# Mutations in an antibody Fv modelled against a Micromonospora addiction module component

## The starting design

The starting design is a 228-residue antibody Fv, modelled on an addiction module component from Micromonospora. The target sequence may represent a single domain of that protein. All structures and binding outcomes here are predictions, with no affinity measurements behind them.

Target: MKVHDPSSQAMQKDYEISDIERLMGKRDWKNYDEVISWLKKEGDEDRRFTPGEVQHMIDDLSRARDKRMDFVRDPEQLYQKLKSSR

Starting Fv: VH: QVQLVQSGAEVKKPGSSVKVSCKAFGGTLSNSPVSWVRQAPGQGLEWMGRIKPFYGITNYAQKFQGRVTLIADKSTNTAYMELSSLRSEDTAVYYCAGLIPPRNGRRTRIWGQGTMVTVSS VL: DIQMTQSPSSLSASVGDRVTITCRASQGIGTNLAWYQQKPEKAPKSLIYAASYLDSGVPSRFSGSGSGTDFTLTISSLQPEDFATYYCQQYYTTPRTFGGGTKVEIK

The two are predicted to dock like this:
């Protein structure tokens, strides 16, 4: 559940494919859970992603994992999977 | 404009505990990672730990594991650092630093003014 | 833990000088490196994040460079308000770690 406050406007920003490209380049990711864990721990402190981008990526990655969609490393394919999981 | 205001200086006996507060004005801590950093007199900066209230995550430097507790209270928009079993070498200025997002951008680190904690018998 | 080694530990310089401070990480940290400025009895001030991006309100005479293990902070033309201690910090992993600091003094 989201909490509305002055900083929550930054939480509304959605990610773009370039954010997925940058995310995939961070590590040799093996599965959704590795990416989600990193995003929660380091993603918003990376300062290269906005809080909204981080949260939307977490939500979409979690949804894709829960729907058992295949994890792929190609940024464009992953981006399309994440958007289609909505 | 965001500001972090810390509680006042404290003098403590060895073996006691201290709880330093860090209240945000002009922004909220609920979506902001908060780090705690200390500086002993004449020394450099030492990272103690960080709390991420939104994700429910805390991380502590190994040196402080077991003695430090980081807390965030959404209702008062205040973060706390509690350090127990105080020793004279814990005498330092304690800073909080929050990573506050601007409206459309990346986060910016905002520091509190510091809280002097003196541990002496 | 990742050790951060700054050099020099102190330096003396005149107004107008070009000043370079280095920071070395004990393992690769990508560009996850920040620089802070601290004046006596004041809280640190954020200067640079991601090795090379200036924080808001930081004068353009400050610049940062580097990736991996070797990083530099440069002040192109030192001003009177720049006499301070400078710290690097890695934020690649927890625990975060600071360099030992570089004190920039007036000559």
């Amino acid at each position: 559940m989201k909490v509305h406050d002055p900083s929550s406007q930054a939480m509304q920003k959605d990610y773009e494919i370039s954010d997925i490209e940058r995310l995939m380049g961070k590590r040799d990711w093996k599965n959704y859970d590795e990416v989600i864990s990193w995003l929660k721990k380091e993603g918003d402190e990376d300062r290269r992603f906005t809080p909204g981008e981080v949260q939307h990526m977490i939500d979409d990655l979690s949804r894709a994992r829960d729907k058992r969609m295949d994890f792929v490393r190609d940024p464009e394919q992953l981006y399309q999977k994440l958007k289609s999981s909505r | 404009q965001v500001q972090l205001v810390q509680s006042g200086a404290e003098v403590k006996k060895p073996g006691s505990s201290v709880k330093v507060s860090c209240k945000a004005f002009g922004g909220t801590l609920s979506n902001s990672p908060v780090s705690w950093v200390r500086q002993a007199p004449g020394q450099g900066l030492e990272w103690m730990g960080r709390i991420k209230p939104f994700y429910g995550i805390t991380n502590y430097a190994q040196k402080f594991q077991g003695r430090v507790t980081l807390i965030a209270d959404k209702s008062t928009n205040t973060a706390y650092m509690e350090l127990s079993s105080l020793r004279s070498e814990d005498t330092a200025v304690y800073y909080c630093a929050g990573l506050i997002p601007p409206r459309n951008g990346r986060r910016t680190r905002i520091w509190g003014q510091g809280t002097m904690v003196t541990v002496s018998s | 833990d990742i050790q951060m080694t700054q050099s020099p530990s102190s330096l003396s310089a005149s107004v107008g000088d070009r000043v370079t401070i280095t920071c070395r990480a004990s393992q690769g940290i990508g560009t996850n490196l920040a620089w802070y400025q601290q004046k006596p009895e004041k809280a640190p001030k954020s200067l640079i994040y991601a090795a090379s991006y200036l924080d808001s309100g930081v004068p353009s005479r400050f610049s940062g460079s580097g990736s991996g293990t070797d990083f530099t902070l440069t002040i192109s033309s030192l001003q009177p308000e720049d006499f301070a201690t400078y710290y690097c910090q890695q934020y690649y992993t927890t625990p975060r770690t600071f360099g030992g600091g570089t004190k920039v003094e007036i000559k």

Heavy- and light-chain residues carry the prefixes H: and L:, and residues without a prefix belong to the target. Numbering is sequential along each chain and follows no antibody scheme.

The Fv sits across a charged helical stretch from K40 to E45 and the following loop, D46 to T50. Four basic side chains meet the acids of the helix: H:K52 and H:R107 pair with D44, H:R50 with E45, and L:R96 with E42 and E45. In CDR-H2, H:F54, H:Y55 and H:I57 cover a surface formed by M11, K40, Q55 and I58. CDR-H3 follows the target loop, while L:Y49 and L:D55 engage R47, and L:A50 and L:Y53 lie against R48.

Each round mutates the template, meaning the best design so far, and is judged against it.

## Round 1: H:Y55R/L:R96N

With H:Y55R/L:R96N, predicted affinity falls steeply. In the template, H:Y55 of CDR-H2 rests on K40 and I58 and hydrogen-bonds to Q55, while L:R96 of CDR-L3 bridges E42 and E45. The variant has no reliable pose. Arginine brings positive charge beside K40 and asparagine removes it from an acidic pair, so either could be responsible.

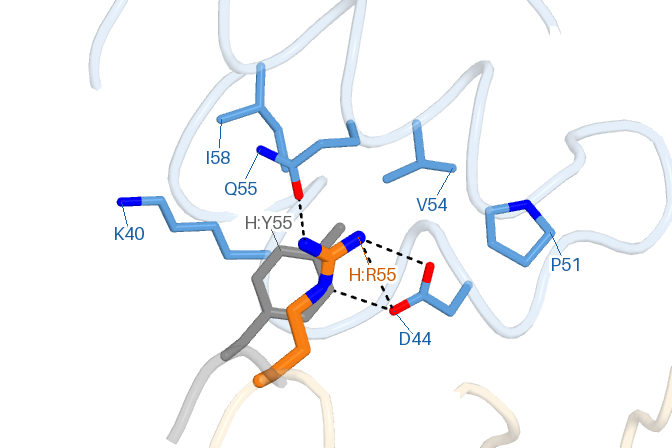
H:Y55R near K40, Q55 and I58, with the old side chain in gray, the new one in orange and target residues in blue. Only one of the repeated predictions is pictured each time, with dashes for its possible hydrogen bonds; the text counts only contacts that most of the models share.

## Round 2: H:P101Y

H:P101Y is level with the template by the score. The CDR-H3 proline lies against A10, and the larger tyrosine reaches P51 as well. Meanwhile, H:R106 loses its hydrogen bond to the R48 backbone. The site appears to have room for an aromatic ring without rewarding it, and the template is unchanged.

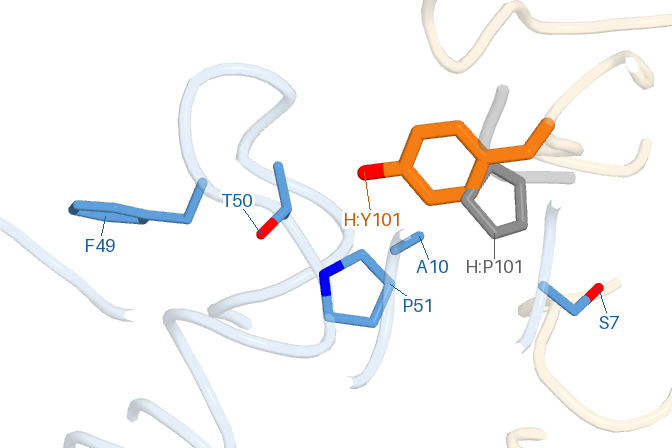
H:P101Y with A10, F49, T50 and P51.

## Round 3: H:N59T

Predicted affinity holds steady with H:N59T. This CDR-H2 asparagine only grazes K41, and threonine makes no lasting contact. Elsewhere, H:R50 gains a salt bridge to E42, while the contacts of H:F54 with M11 and H:R106 with the R48 backbone disappear. The asparagine seems to contribute little directly, and the mutation is not retained.

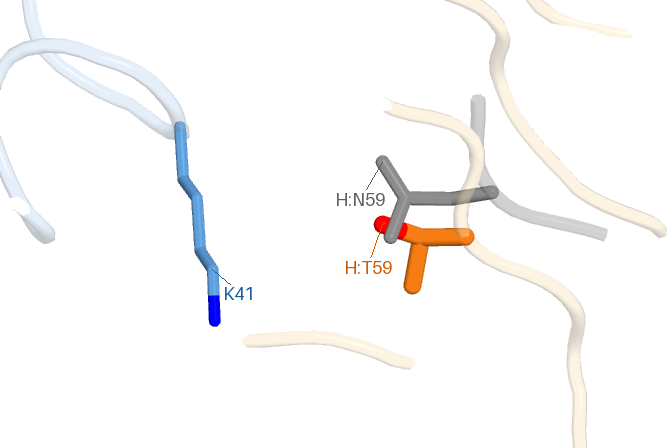
H:N59T beside K41.

## Round 4: H:R103W

H:R103W is computed to be neutral. The CDR-H3 arginine brushes Q9, whereas tryptophan finds no stable partner, and the bond from H:R106 to the R48 backbone again lapses. Indifference to so different a side chain suggests a position largely exposed to solvent. The starting design remains the template.

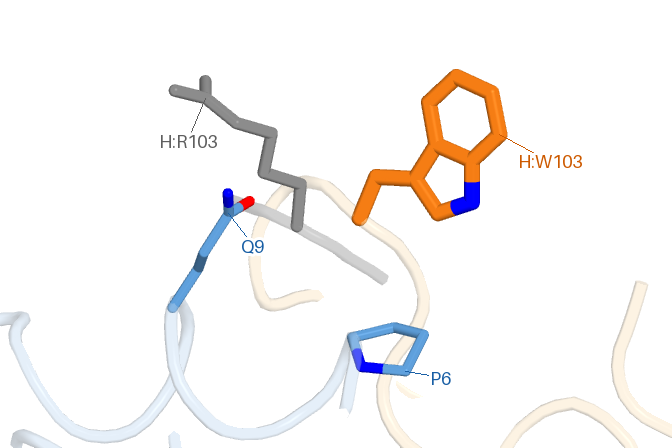
H:R103W near P6 and Q9.

## Round 5: H:R50N/H:R103T

The pair H:R50N/H:R103T is far inferior by the score. In the template, H:R50 of CDR-H2 lies along E45, forms a salt bridge with it and hydrogen-bonds to the K41 backbone. The variant cannot be placed with confidence. Asparagine lacks both the reach and the charge of arginine, and H:R103 tolerates tryptophan, so H:R50N is the likelier cause, although it is not tested alone.

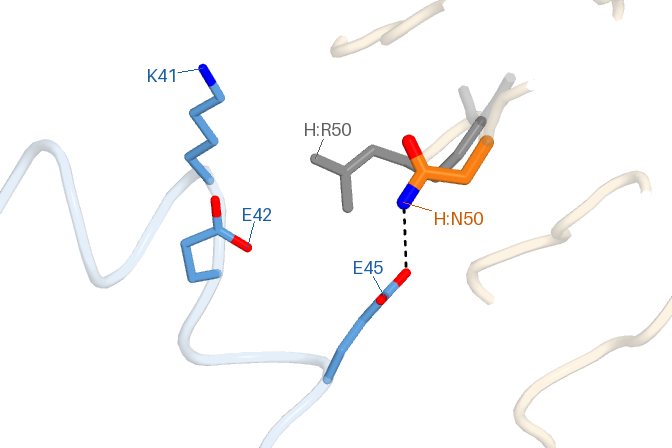
H:R50N with K41, E42 and E45.

## Round 6: H:G105A

H:G105A leaves predicted affinity essentially unchanged. The CDR-H3 glycine skims T50 and P51, and alanine keeps no consistent contact with the target. Neighboring H:R106 again gives up its bond to the R48 backbone. The loop apparently accepts a methyl group here, but the mutation is not carried forward.

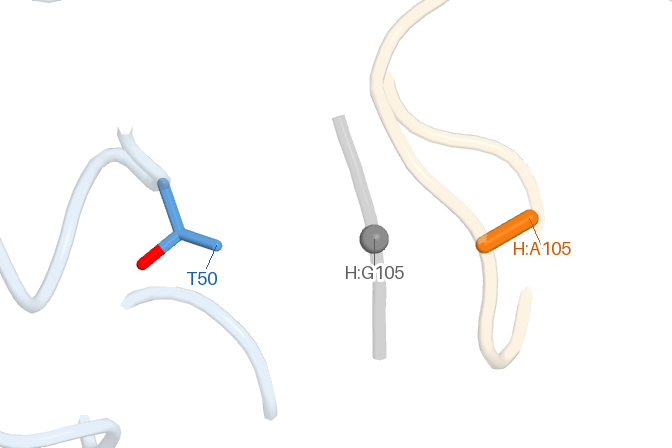
H:G105A beside T50.

## Round 7: H:P33V/H:G105D

By the score, H:P33V/H:G105D ties with the template. The new aspartate in CDR-H3 lies against T50 and K13 and forms a salt bridge with the lysine. In CDR-H1, valine loosens the contact that proline makes with D44 and E45. H:R50 trades its packing on E45 for a salt bridge to E42, and H:R106 releases the R48 backbone. Gains and losses may cancel, and neither mutation is kept.

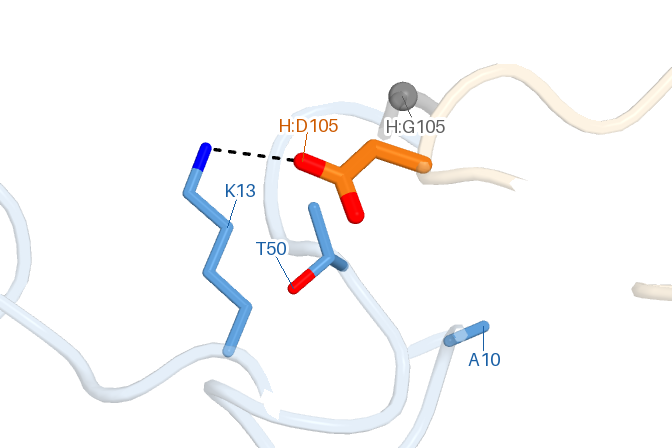
H:G105D with A10, K13 and T50.

## Round 8: H:K52W

H:K52W is computed to be strongly unfavorable. The CDR-H2 lysine pairs with D44 and donates hydrogen bonds to the backbone of K40 and K41. With tryptophan, no dependable pose emerges. A bulky, neutral indole cannot reproduce these interactions of a small ammonium group, and it probably crowds the helix too.

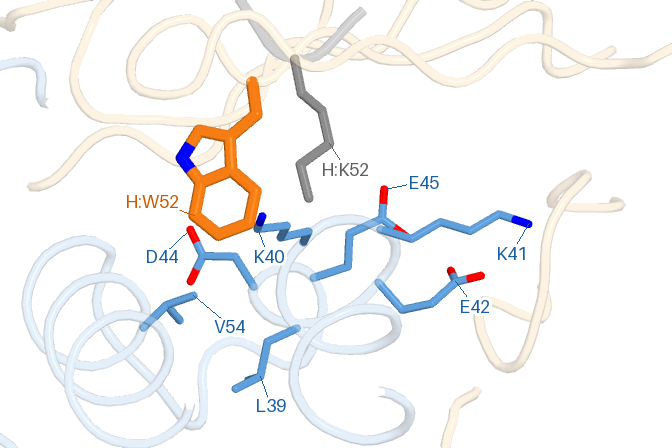
H:K52W among K40, K41, D44 and E45.

## Round 9: H:I57L/H:N59W

There is no appreciable change in predicted affinity with H:I57L/H:N59W. In CDR-H2, leucine preserves the contact with K40, and tryptophan settles against K41, which asparagine scarcely reaches. The pose shifts, adding salt bridges from H:R50 to E42 and H:R109 to E45, plus a bond from H:R107 to the F49 backbone. In exchange, H:K52 loses the K41 backbone, H:F54 loses M11 and H:R106 loses the R48 backbone. The rearrangement looks like an even trade, and the template stands.

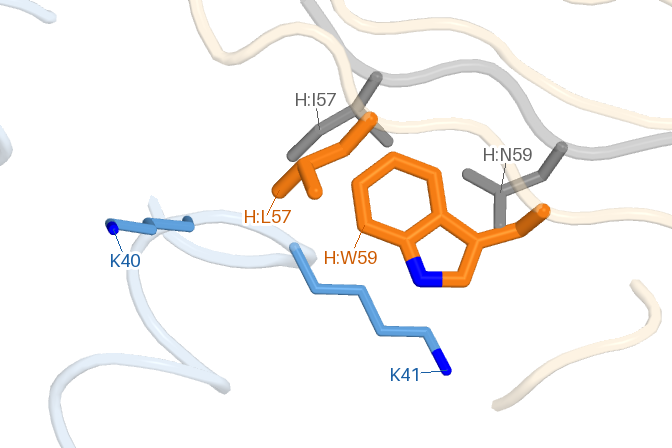
H:I57L/H:N59W with K40 and K41.

## Round 10: H:R109S

Predicted affinity rises with H:R109S. Both arginine and serine at this CDR-H3 position make only glancing contact with R47, and the gains appear elsewhere: H:K52 now lies against E45 and forms a salt bridge with it, and H:R103 packs against Q9. Removing a positive charge near R47 may relieve repulsion and let the Fv settle, although the local contacts do not establish this. The variant becomes the template.

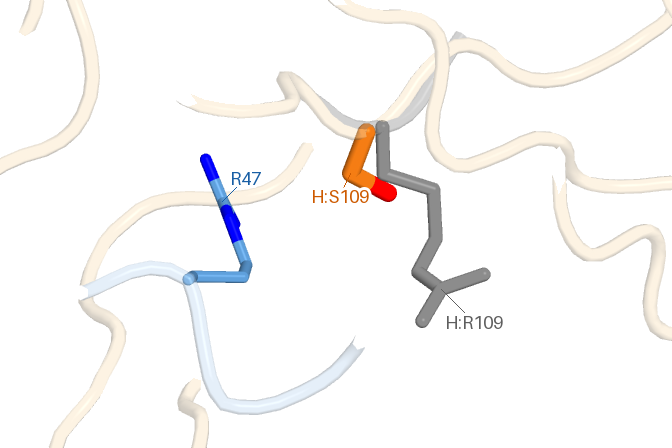
H:R109S beside R47.

## Round 11: H:R107K

H:R107K proves markedly inferior by the score. Lysine at this CDR-H3 position retains the packing and salt bridge with D44, as well as the main-chain hydrogen bond to R47. It loses the bond to the D44 backbone and the contact with P51, and H:T28 also parts from D5. Charge alone appears insufficient: the flat guanidinium of arginine can donate hydrogen bonds in several directions while offering a face for packing.

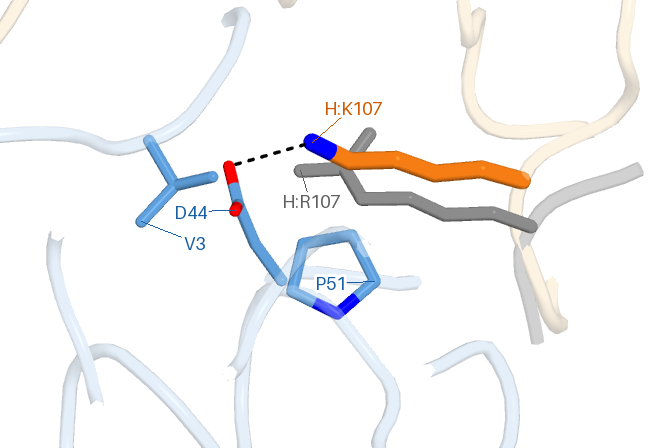
H:R107K with V3, D44 and P51.

## Round 12: H:L99I

Predicted affinity drops sharply with H:L99I. The leucine, at the base of CDR-H3, rests against E45, and the isoleucine variant yields no trustworthy pose. The two side chains are similar in size and hydrophobicity, so shape is the plausible difference. Branching next to the backbone may disturb the loop, but no contacts are available to confirm it.

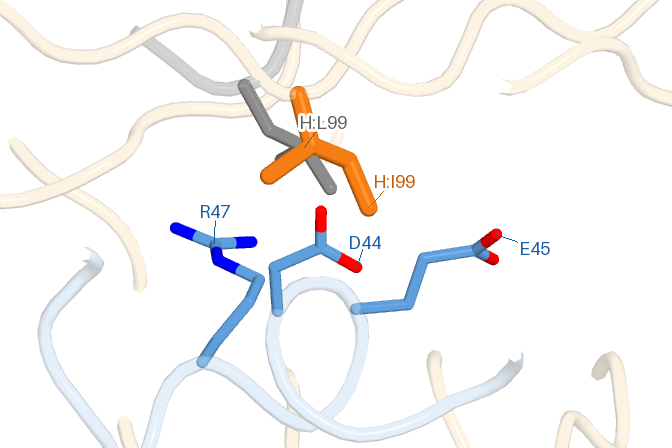
H:L99I near D44, E45 and R47.

## Round 13: H:Y55K

H:Y55K is computed to be highly unfavorable. In the current template, the tyrosine lies against K40, D44 and I58 and hydrogen-bonds to Q55. The lysine variant has no well-defined binding mode. Like arginine in round 1, lysine replaces a broad ring with a flexible cation beside K40, and here no second mutation complicates the comparison.

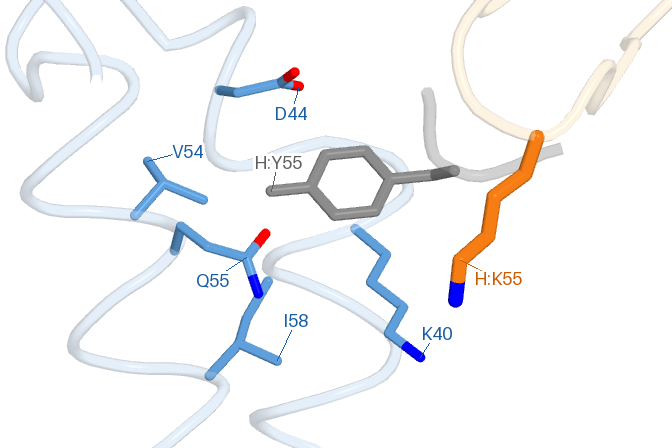
H:Y55K near K40, D44, Q55 and I58, with the variant laid onto the earlier design's pose.

## Round 14: H:N59L

H:N59L brings a large fall in predicted affinity. The asparagine has only a marginal contact with K41, yet the leucine variant cannot be positioned reliably. On the earlier template, threonine is tolerated, as is tryptophan alongside H:I57L, so neither bulk nor hydrophobicity offers a simple account. The contacts leave this result unexplained.

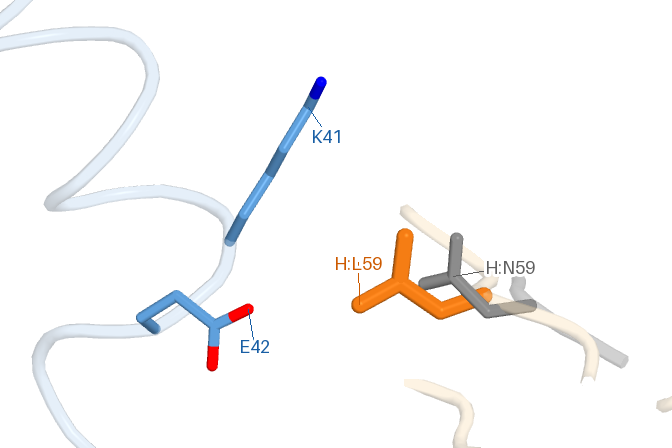
H:N59L beside K41 and E42.

## Round 15: L:T31D/L:N32D

L:T31D/L:N32D is superior by the score. Of the original CDR-L1 residues, threonine has no steady partner and asparagine only brushes D46. Now L:D31 forms salt bridges with K26 and R48, and L:D32 also pairs with K26. Complementing this basic patch apparently outweighs both the like charges of L:D32 and nearby D46 and the loss of the bond between H:T28 and D5. The individual contributions are not separated, and both mutations join H:R109S in the template.

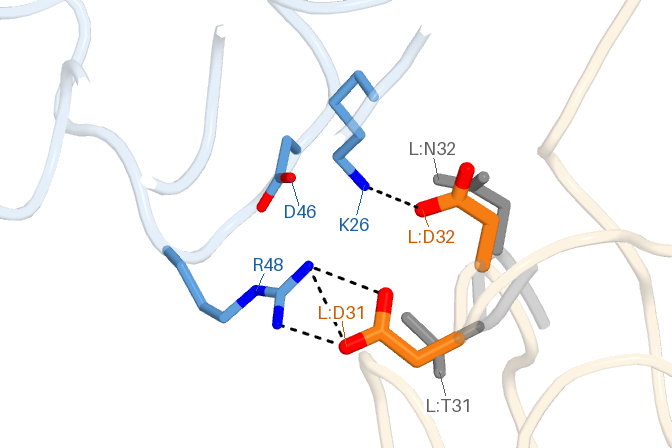
L:T31D/L:N32D with K26, D46 and R48.

## Round 16: H:R107K

On the updated template, H:R107K is computed to be strongly unfavorable. As in round 11, lysine keeps the salt bridge to D44 and the main-chain bond to R47, but gives up the D44 backbone bond and the contact with P51. The same losses in two backgrounds support a specific need for the geometry of arginine.

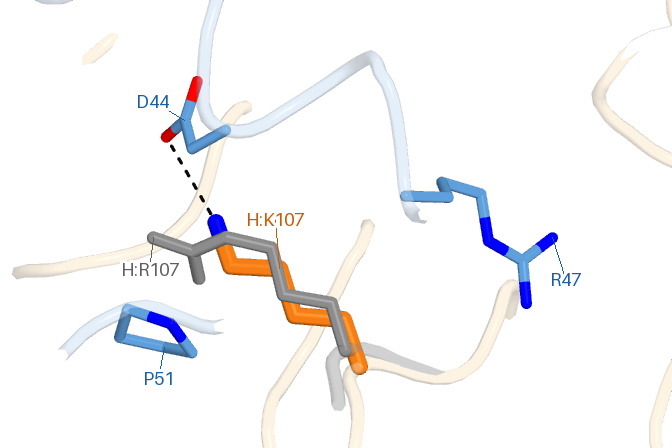
H:R107K with D44, R47 and P51.

## Round 17: H:Y55K

With H:Y55K on this template, predicted affinity falls, though less steeply than in round 13. Lysine hydrogen-bonds to the K40 backbone, but the tyrosine's contacts with D44, Q55 and I58 and its packing on K40 are gone. H:R50 loses its bond to the K41 backbone, and both H:K52 and H:I57 lose contacts with K40. New packing of H:P33 and H:R107 against D44 does not make up the difference. The ring seems to help seat CDR-H2 as a whole, so tyrosine stays.

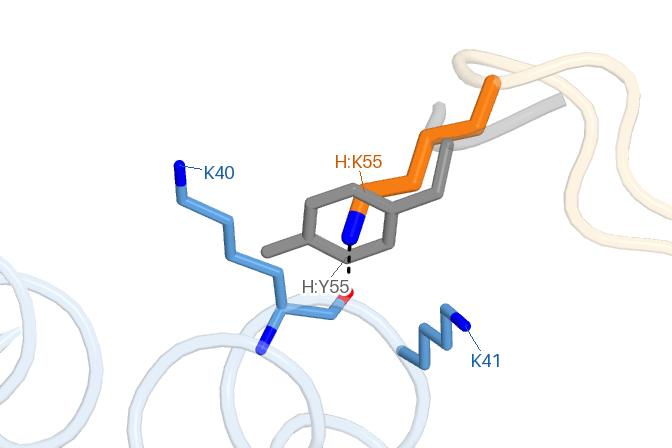
H:Y55K near K40 and K41, with the old binder laid onto the new pose.

## The resulting design

The best design comes from round 15 and carries H:R109S/L:T31D/L:N32D. It is far superior to the starting design by the score, and its interface is predicted with confidence.

Final Fv: VH: QVQLVQSGAEVKKPGSSVKVSCKAFGGTLSNSPVSWVRQAPGQGLEWMGRIKPFYGITNYAQKFQGRVTLIADKSTNTAYMELSSLRSEDTAVYYCAGLIPPRNGRRTSIWGQGTMVTVSS VL: DIQMTQSPSSLSASVGDRVTITCRASQGIGDDLAWYQQKPEKAPKSLIYAASYLDSGVPSRFSGSGSGTDFTLTISSLQPEDFATYYCQQYYTTPRTFGGGTKVEIK

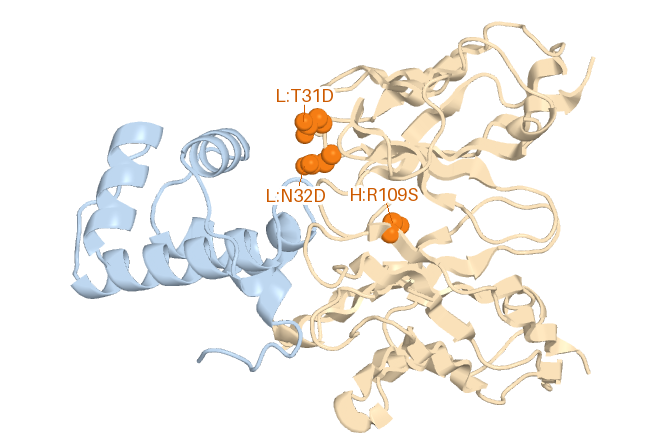
The whole final complex, with the target in pale blue, the binder in pale orange and side chains that differ from the start as orange spheres.

## What the target wants from a binder

The predictions favor matching charge patch by patch. The acidic face at E42, D44 and E45 calls for long, basic side chains that can also reach the helix backbone. The clearest cases are lysine at H:52 and arginine at H:107, where even lysine is a poor substitute. H:R50 and L:R96 fit the same pattern, though each is replaced only as part of a pair.

The basic residues K26, R47 and R48 favor acidic or neutral partners: aspartates at L:31 and L:32, the existing L:D55, and serine over arginine at H:109. Shape matters at H:55, where tyrosine covers K40 and I58 while bonding to Q55, and at H:99, where leucine is preferred to isoleucine.

The models argue against basic side chains at H:55, tryptophan at H:52 and, for unclear reasons, leucine at H:59. H:101, H:103 and H:105 tolerate some change, but the substitutions tried there bring no predicted gain, even when they add a contact.